Researcher: The target is a PEP-CTERM sorting domain-containing protein from Duganella.

Target sequence: MKSFTFSLDISVAEIADGFPGGWPMRQQLILELRDHDKPGDVTAYSSVWYSLGVIGDGLPADQHLSVTVLDTSSGTLPAGWNGYGAFDQNYESHLPYGQSFARILKDVDEMAIVSMRPDSVQGTVIYYNLAIDNIKVSAVPEPASYSMLLAGLGLLGWAARRRVVQQ

Starting minibinder: RITVHYFEDDDGNQYQAFADDDDVDVYRLDDDGDRVPVDADDVDVDDDGTVTIYQNGNIRLTGKPAPGPLDIRFPIDDN

A model of the two together, with the target as the first chain:
């Protein structure tokens, strides 16, 4: 796969501090691509992630959010993408040594839509009332690898939420 | 269309339900925060926010809405 576009629609009824009717809040909505076969030194998996945008108070309740990756073979993180699985001496998150954006993408085993960065050290006490719809992955093929990657992502993007998850 | 329902029962147990048109997946969070599946086939949220989980037409769980980080997961098969 040479490039892809991920998109979804989100409908937010409420994002609030603590419980329904709490102080209205804003949160990021993050696409995370996880690889549990390649854990980090102190993490259960490695991942690359991208903030699709900000949702909640003061923003449109209904949004279409997307990201396009023009070069899936990149050894470096594209603009806006981040790596998770290791930490440097300043406790800043990065991909484990020997990993890259392209290598993680070849071995992704779980996609997640999250509201917290994977490198966050604290959970949030945020209540969410929202729905996600129209999850889509569109891809431009590479001649040799198109069908394998698209089959995995395609199953996820149109109907995959319903599959029984072994978690 | 996926809806998310985090809730807490009277004993303080925390649950997460993820529903679409066809199915619902319900989990209880254990002491480590890990998801433990709960048998369920339907979810309902009434006007006061009470969440009710059903299995075969029977009520399995009820609870009040609860906070928690959003983490909607879509497994991808290894090829």
């Amino acid at each position: 796969m040479k490039s892809f576009t991920f998109s979804l629609d989100i409908s937010v009824a409420e994002i609030a501090d603590g419980f329904p009717g709490g102080w209205p809040m804003r949160q990021q909505l993050i696409l995370e691509l996880r690889d549990h076969d390649k854990p980090g030194d102190v993490t259960a998996y490695s991942s690359v992630w991208y903030s699709l945008g900000v949702i909640g108070d003061g923003l449109p309740a209904d949004q279409h959010l997307s990201v396009t990756v023009l070069d899936t073979s990149s050894g470096t993180l594209p603009a806006g993408w981040n790596g998770y699985g290791a930490f440097d001496q300043n406790y800043e998150s990065h991909l484990p040594y020997g990993q890259s954006f392209a290598r993680i993408l070849k071995d992704v085993d779980e996609m997640a839509i999250v509201s917290m960065r994977p490198d966050s050290v604290q959970g949030t006490v945020i209540y969410y009332n929202l729905a996600i719809d129209n999850i889509k992955v569109s891809a431009v093929p590479e001649p040799a690898s198109y069908s394998m990657l698209l089959a995995g992502l395609g199953l996820l993007g149109w109907a995959a939420r319903r599959r029984v998850v072994q978690q | 269309r996926i809806t998310v329902h985090y809730f807490e029962d009277d004993d303080g147990n925390q649950y997460q339900a993820f529903a679409d048109d066809d199915d619902v997946d319900v989990y209880r969070l254990d002491d480590d925060g890990d998801r433990v599946p709960v048998d369920a086939d339907d979810v309902d949220v009434d006007d006061d926010g009470t969440v009710t989980i059903y299995q075969n037409g029977n009520i399995r769980l009820t609870g009040k809405p609860a906070p928690g980080p959003l983490d909607i997961r879509f497994p991808i098969d290894d090829n």

Modeller: All structures and binding changes here are computed from predicted interfaces, not measured.

Researcher: The first mutant combines P65F and F74N. Binder P65 rests against target P20 and Y127, while binder F74, in strand 8, contacts target M111, I135 and L156. What happens?

Modeller: Predicted affinity falls sharply, and no reliable complex emerges. Asparagine probably suits that hydrophobic patch poorly, though replacing the proline could also be responsible.

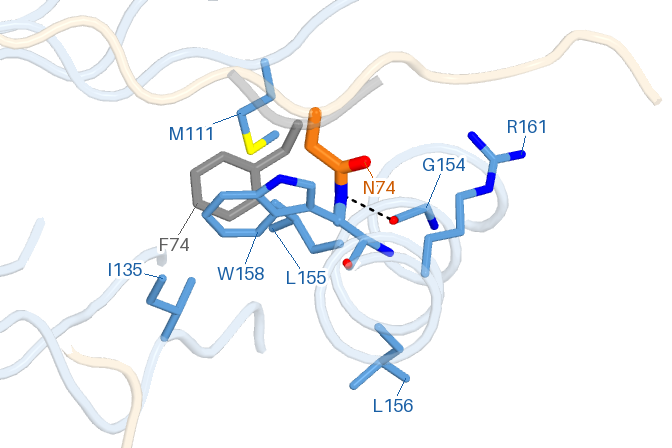
F74N near target M111, I135 and L156, with the old side chain gray, the new one orange and target residues blue. Only one of the repeated predictions is pictured each time, with dashes for its possible hydrogen bonds; the text goes by what most predictions agree on, which may be fewer bonds.

Researcher: What about I72E with N79R? Binder I72 pairs its backbone with target I113 and touches target I132; binder N79 has no lasting contact.

Modeller: The pair is predicted to be strongly deleterious, leaving the binder's placement uncertain. Burying a charge beside isoleucines is a plausible cause, but I72E isn't isolated.

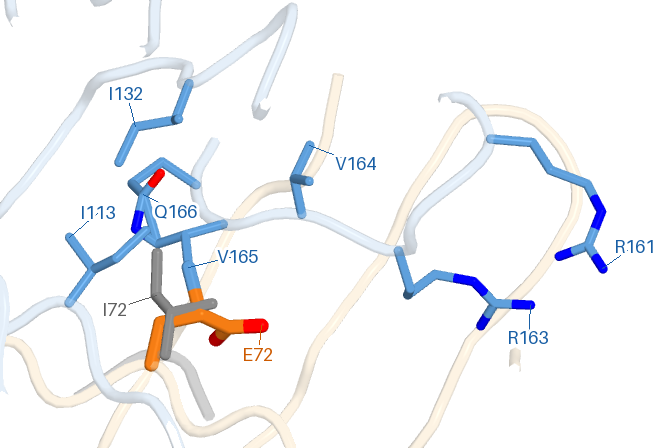
I72E beside target I113 and I132.

Researcher: And I76R? This binder loop residue touches target V108, D109, E110, G152 and L156.

Modeller: It is predicted to be neutral, so the starting design remains the incumbent. Arginine keeps the backbone hydrogen bond to target D109 and lies against target W158, which may offset the lost packing.

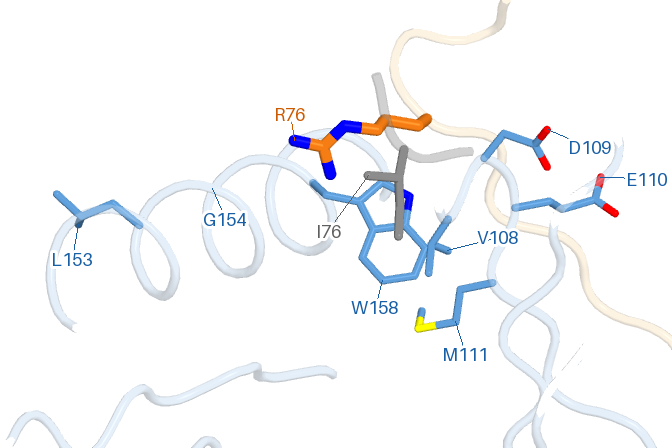
I76R among target V108, D109, E110 and W158.

Researcher: Y27W changes a residue in binder strand 3 with no consistent target partner. How does it fare?

Modeller: Predicted affinity decreases. Tryptophan reaches target V165, but that added contact doesn't explain the decline.

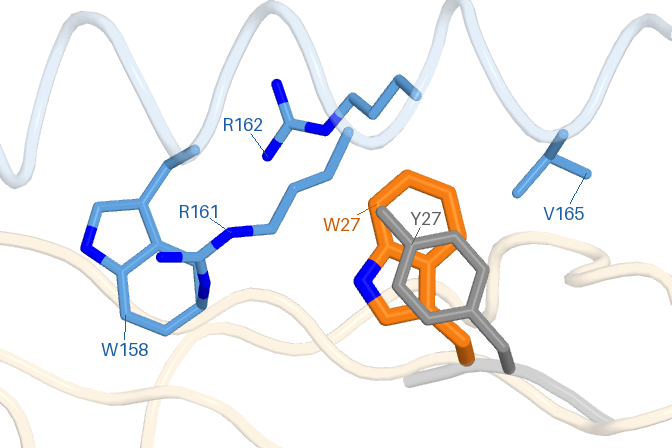
Y27W near target R162 and V165.

Researcher: Next come D23E and P75D. Binder D23, in strand 3, grazes target R162; binder P75, in strand 8, skims target D109, E110 and L156.

Modeller: Predicted affinity rises, and this mutant becomes the incumbent. Binder E23 forms a salt bridge with target R162, and binder D75 with target R163. These attractions seem to outweigh placing D75 near the like-charged target E110 and losing binder F74's contact with target L156. Neither substitution can take the credit alone.

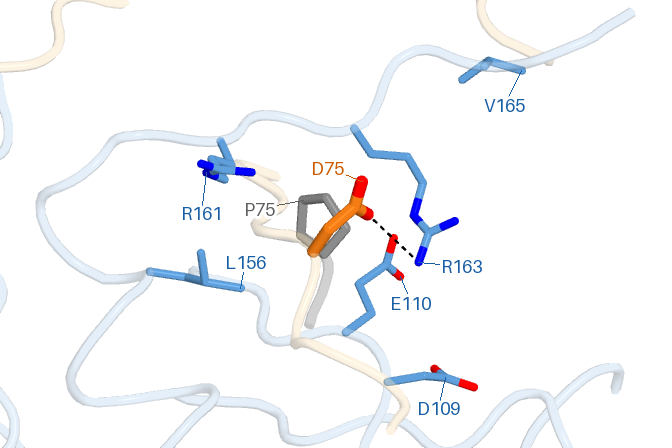
P75D near target D109, E110 and R163.

Researcher: What does P67M do? That binder loop proline sits against target G18, V125 and I126.

Modeller: Predicted binding is much weaker, with no dependable docking arrangement. Proline's ring may hold the loop in a shape that flexible methionine cannot maintain.

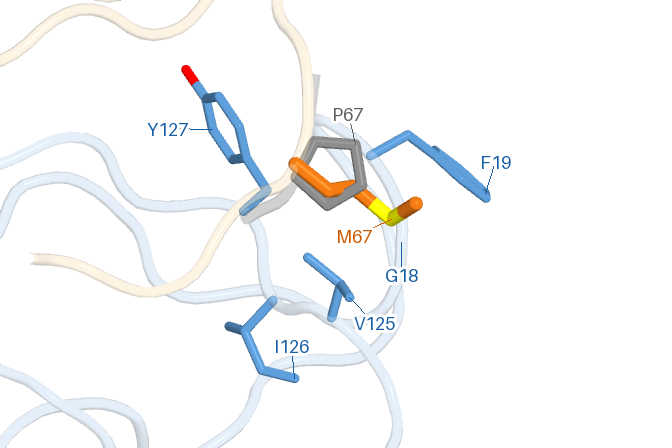
P67M beside target G18, V125 and I126.

Researcher: How about D71E with I76V? Binder D71, in strand 8, forms a salt bridge with target R34 and touches target V114. Binder I76 contacts target V108 through M111, plus L153.

Modeller: Predicted affinity decreases steeply. Binder E71 keeps its partners, V76 loses target M111, and binder D75 loses its bridge to target R163, although binder F74 gains target I113 and R162. Small changes in side-chain length may shift the strand, but these contacts hardly account for so large a drop.

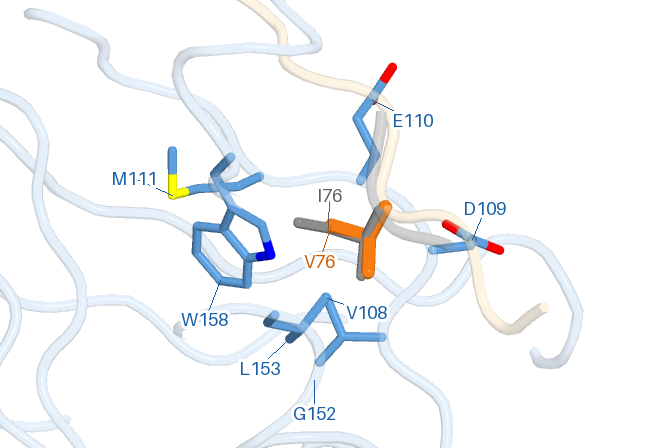
I76V among target V108, D109, M111 and L153.

Researcher: Suppose R35E accompanies P67M. Binder R35, in strand 4, has no regular target contact, while P67 again starts against target G18, V125 and I126.

Modeller: The combination is predicted to be highly deleterious, and no trustworthy pose appears. P67M does that by itself, so this says little about R35E.

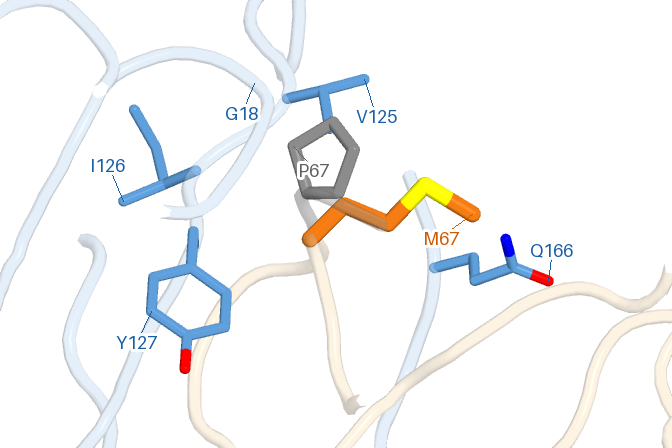
P67M with target G18, V125, I126 and Y127.

Researcher: Then what about R35E alone, at that same noncontacting position?

Modeller: Predicted affinity falls far below the incumbent's. Binder E35 only brushes target R162, which gains a contact with binder Y27 but loses its salt bridge to binder E23. Binder P69 also leaves target M116 and T124. Reversing a charge in an already acidic binder may disturb the interface indirectly.

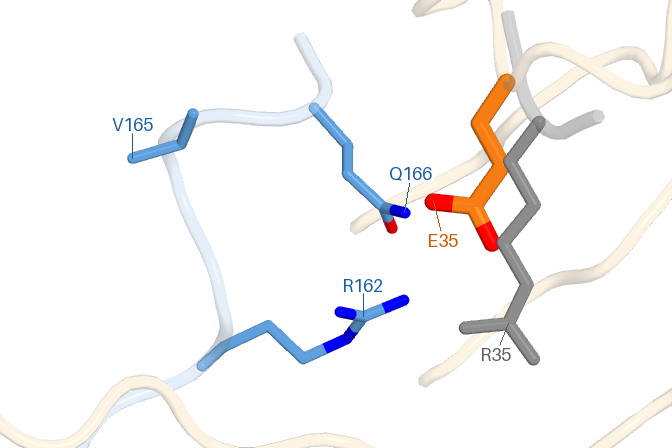
R35E near target R162, V165 and Q166.

Researcher: R73K and D75V both lie in binder strand 8. R73 touches target E110 and sits near the like-charged target R34; D75 bridges to target R163.

Modeller: Predicted binding is far weaker, and the bound geometry is unresolved. Valine cannot form that bridge, and lysine may not replace arginine's broad charged group; either could matter.

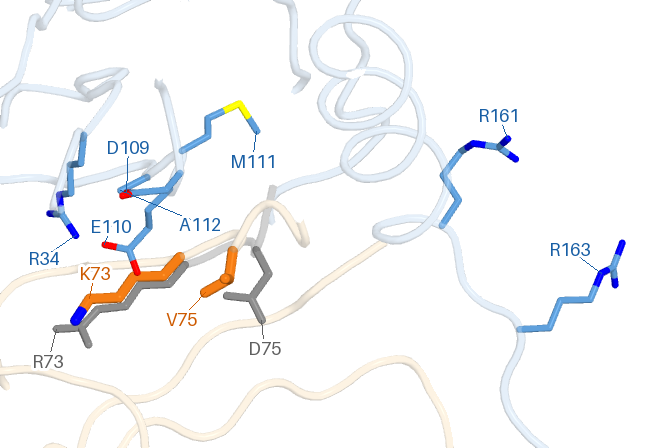
R73K and D75V with target R34, E110 and R163.

Researcher: What of F18Q and V36Y, in binder strands 2 and 4? Neither original residue consistently meets the target.

Modeller: Predicted affinity decreases greatly, with no credible complex. Direct contacts offer no explanation, though the substitutions might disturb the binder's own fold.

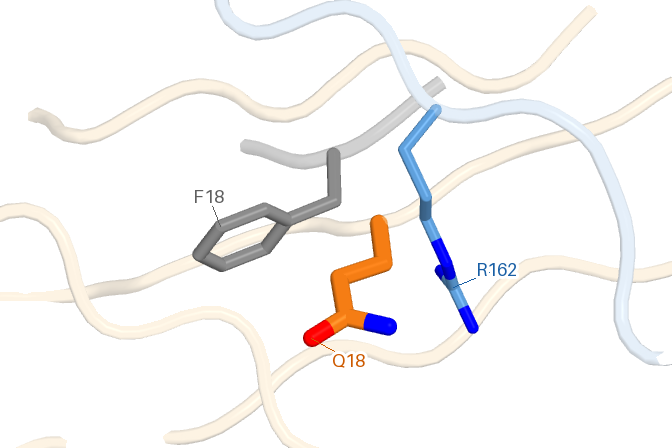
F18Q near target R162.

Researcher: R1M alters the binder's N-terminus, which lies against target A131 and D133 and makes a backbone hydrogen bond to the latter.

Modeller: Predicted affinity increases, so M1 joins E23 and D75 in the incumbent. Methionine keeps the same contacts, leaving the gain unexplained. Perhaps an uncharged side chain sits more comfortably beside target A131.

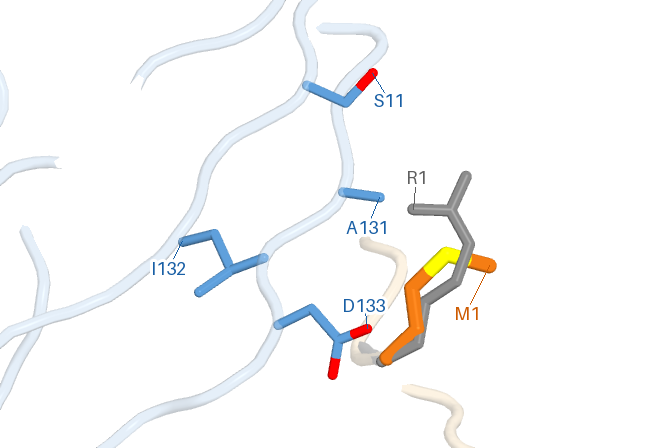
R1M beside target A131, I132 and D133.

Researcher: And G68A with D75T? Binder G68, in a loop, pairs its backbone with target I126. Binder D75 now rests against target R163, near target E110, without a salt bridge.

Modeller: Predicted binding is much weaker. Binder A68 keeps the hydrogen bond and F74 gains target I113, but T75 only skims target R163 and its surroundings. Looser contact there, or loop strain from alanine, could be the cause.

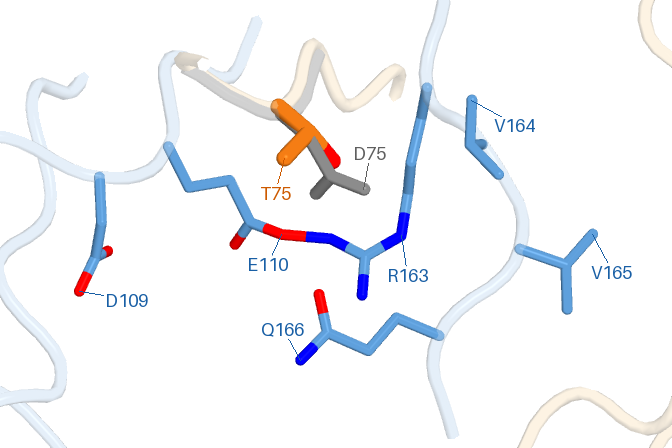
D75T near target D109, E110 and R163.

Researcher: Consider F18M with D25F. Binder F18 now grazes target R161, and binder D25, in strand 3, forms a salt bridge with it.

Modeller: Together they are predicted to be strongly deleterious. Neither new residue holds a target contact, and binder L70 loses a hydrogen bond to target S115, while binder F74 gains target I113. Removing the charge pair is a likely contributor, though F18M may share the blame.

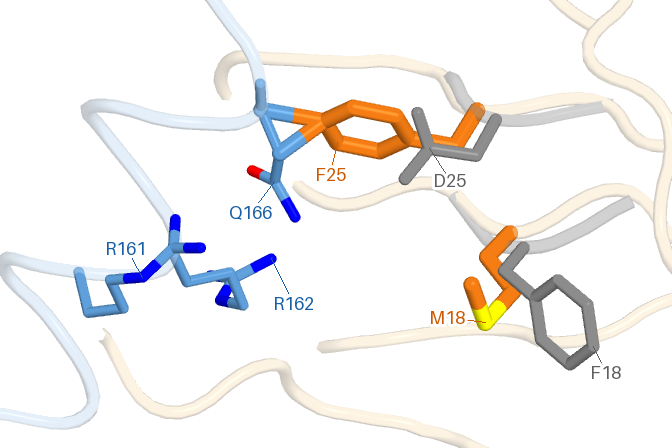
D25F and F18M near target R161 and R162.

Researcher: What happens with G68N alone, where the binder backbone bonds to target I126?

Modeller: Predicted affinity falls steeply, and the binder finds no convincing placement. Glycine permits backbone angles that other residues resist, so this loop may need it. That would also fit the mutant containing G68A.

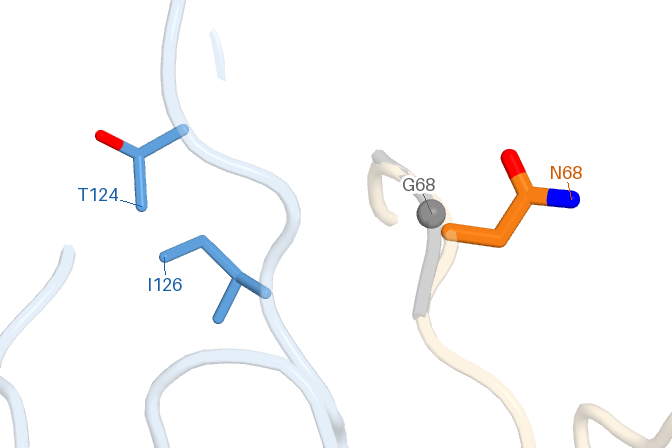
G68N beside target T124 and I126.

Researcher: How about P69H with D71I? Binder P69, in the same loop, touches target M116 and T124; binder D71 bridges to target R34 and contacts target V114.

Modeller: Predicted binding is far weaker, without a well-defined complex. Isoleucine cannot pair with arginine's charge, and histidine may loosen the loop, but their effects can't be separated.

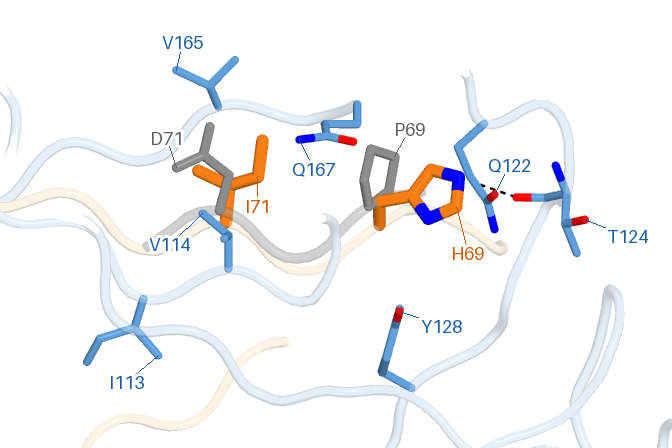
P69H and D71I near target V114 and T124.

Researcher: And F18V with L70I? Binder F18 lightly touches target R161. Binder L70, in the loop, hydrogen-bonds through its backbone to target S115 and nestles against target L130.

Modeller: Predicted affinity decreases sharply. Binder V18 meets target R162, I70 adds target L29, V114 and Y128, and binder T3 and F74 gain packing too. However, binder D71 loses target R34 and V114. Isoleucine's branching near the backbone may displace that neighbour, although F18V could also contribute. Extra contacts need not improve a design.

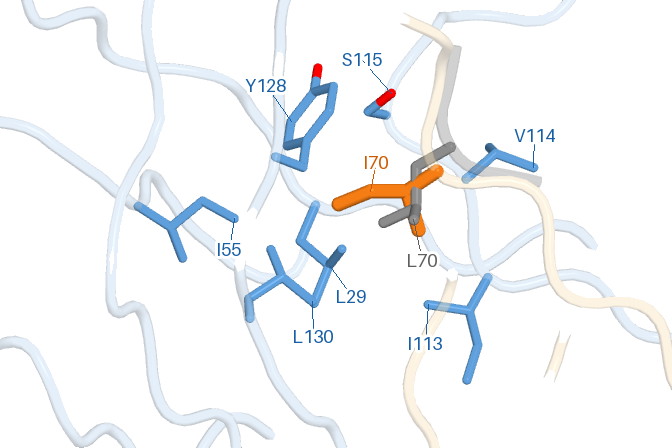
L70I among target L29, V114, S115, Y128 and L130.

Researcher: Which design comes out best overall?

Modeller: The one carrying R1M, D23E and P75D. Its predicted binding is much stronger than the starting design's, and its interface is modelled with confidence.

Final sequence: MITVHYFEDDDGNQYQAFADDDEVDVYRLDDDGDRVPVDADDVDVDDDGTVTIYQNGNIRLTGKPAPGPLDIRFDIDDN

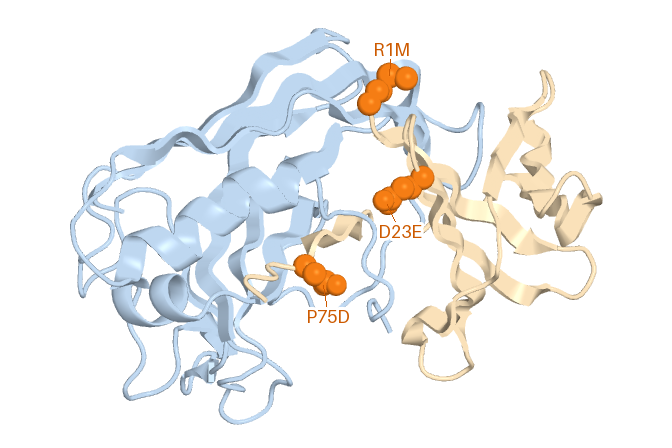
The final complex, with the target pale blue, the binder pale orange and side chains that differ from the start as orange spheres.

Researcher: What does this target want from a binder?

Modeller: The predictions favor an extended segment held by backbone hydrogen bonds: binder G68, L70, I72, F74 and I76 pair with target I126, S115, I113, M111 and D109, respectively. Binder I2 similarly pairs with target I132.

Along the binder, they favor methionine over arginine at position 1, proline at 67 and glycine at 68. Hydrophobic side chains at 70, 72 and 74 also appear preferred, although that evidence comes from paired substitutions. Position 76 tolerates arginine.

The best design also sets acidic residues against arginines: binder E23, D25, D71 and D75 face target R162, R161, R34 and R163, respectively. Placement seems to matter more than added negative charge, since R35E is predicted to be strongly deleterious. The predictions argue against removing those acids, putting polar groups at the hydrophobic positions, or assuming that a conservative substitution or a residue outside the interface is safe.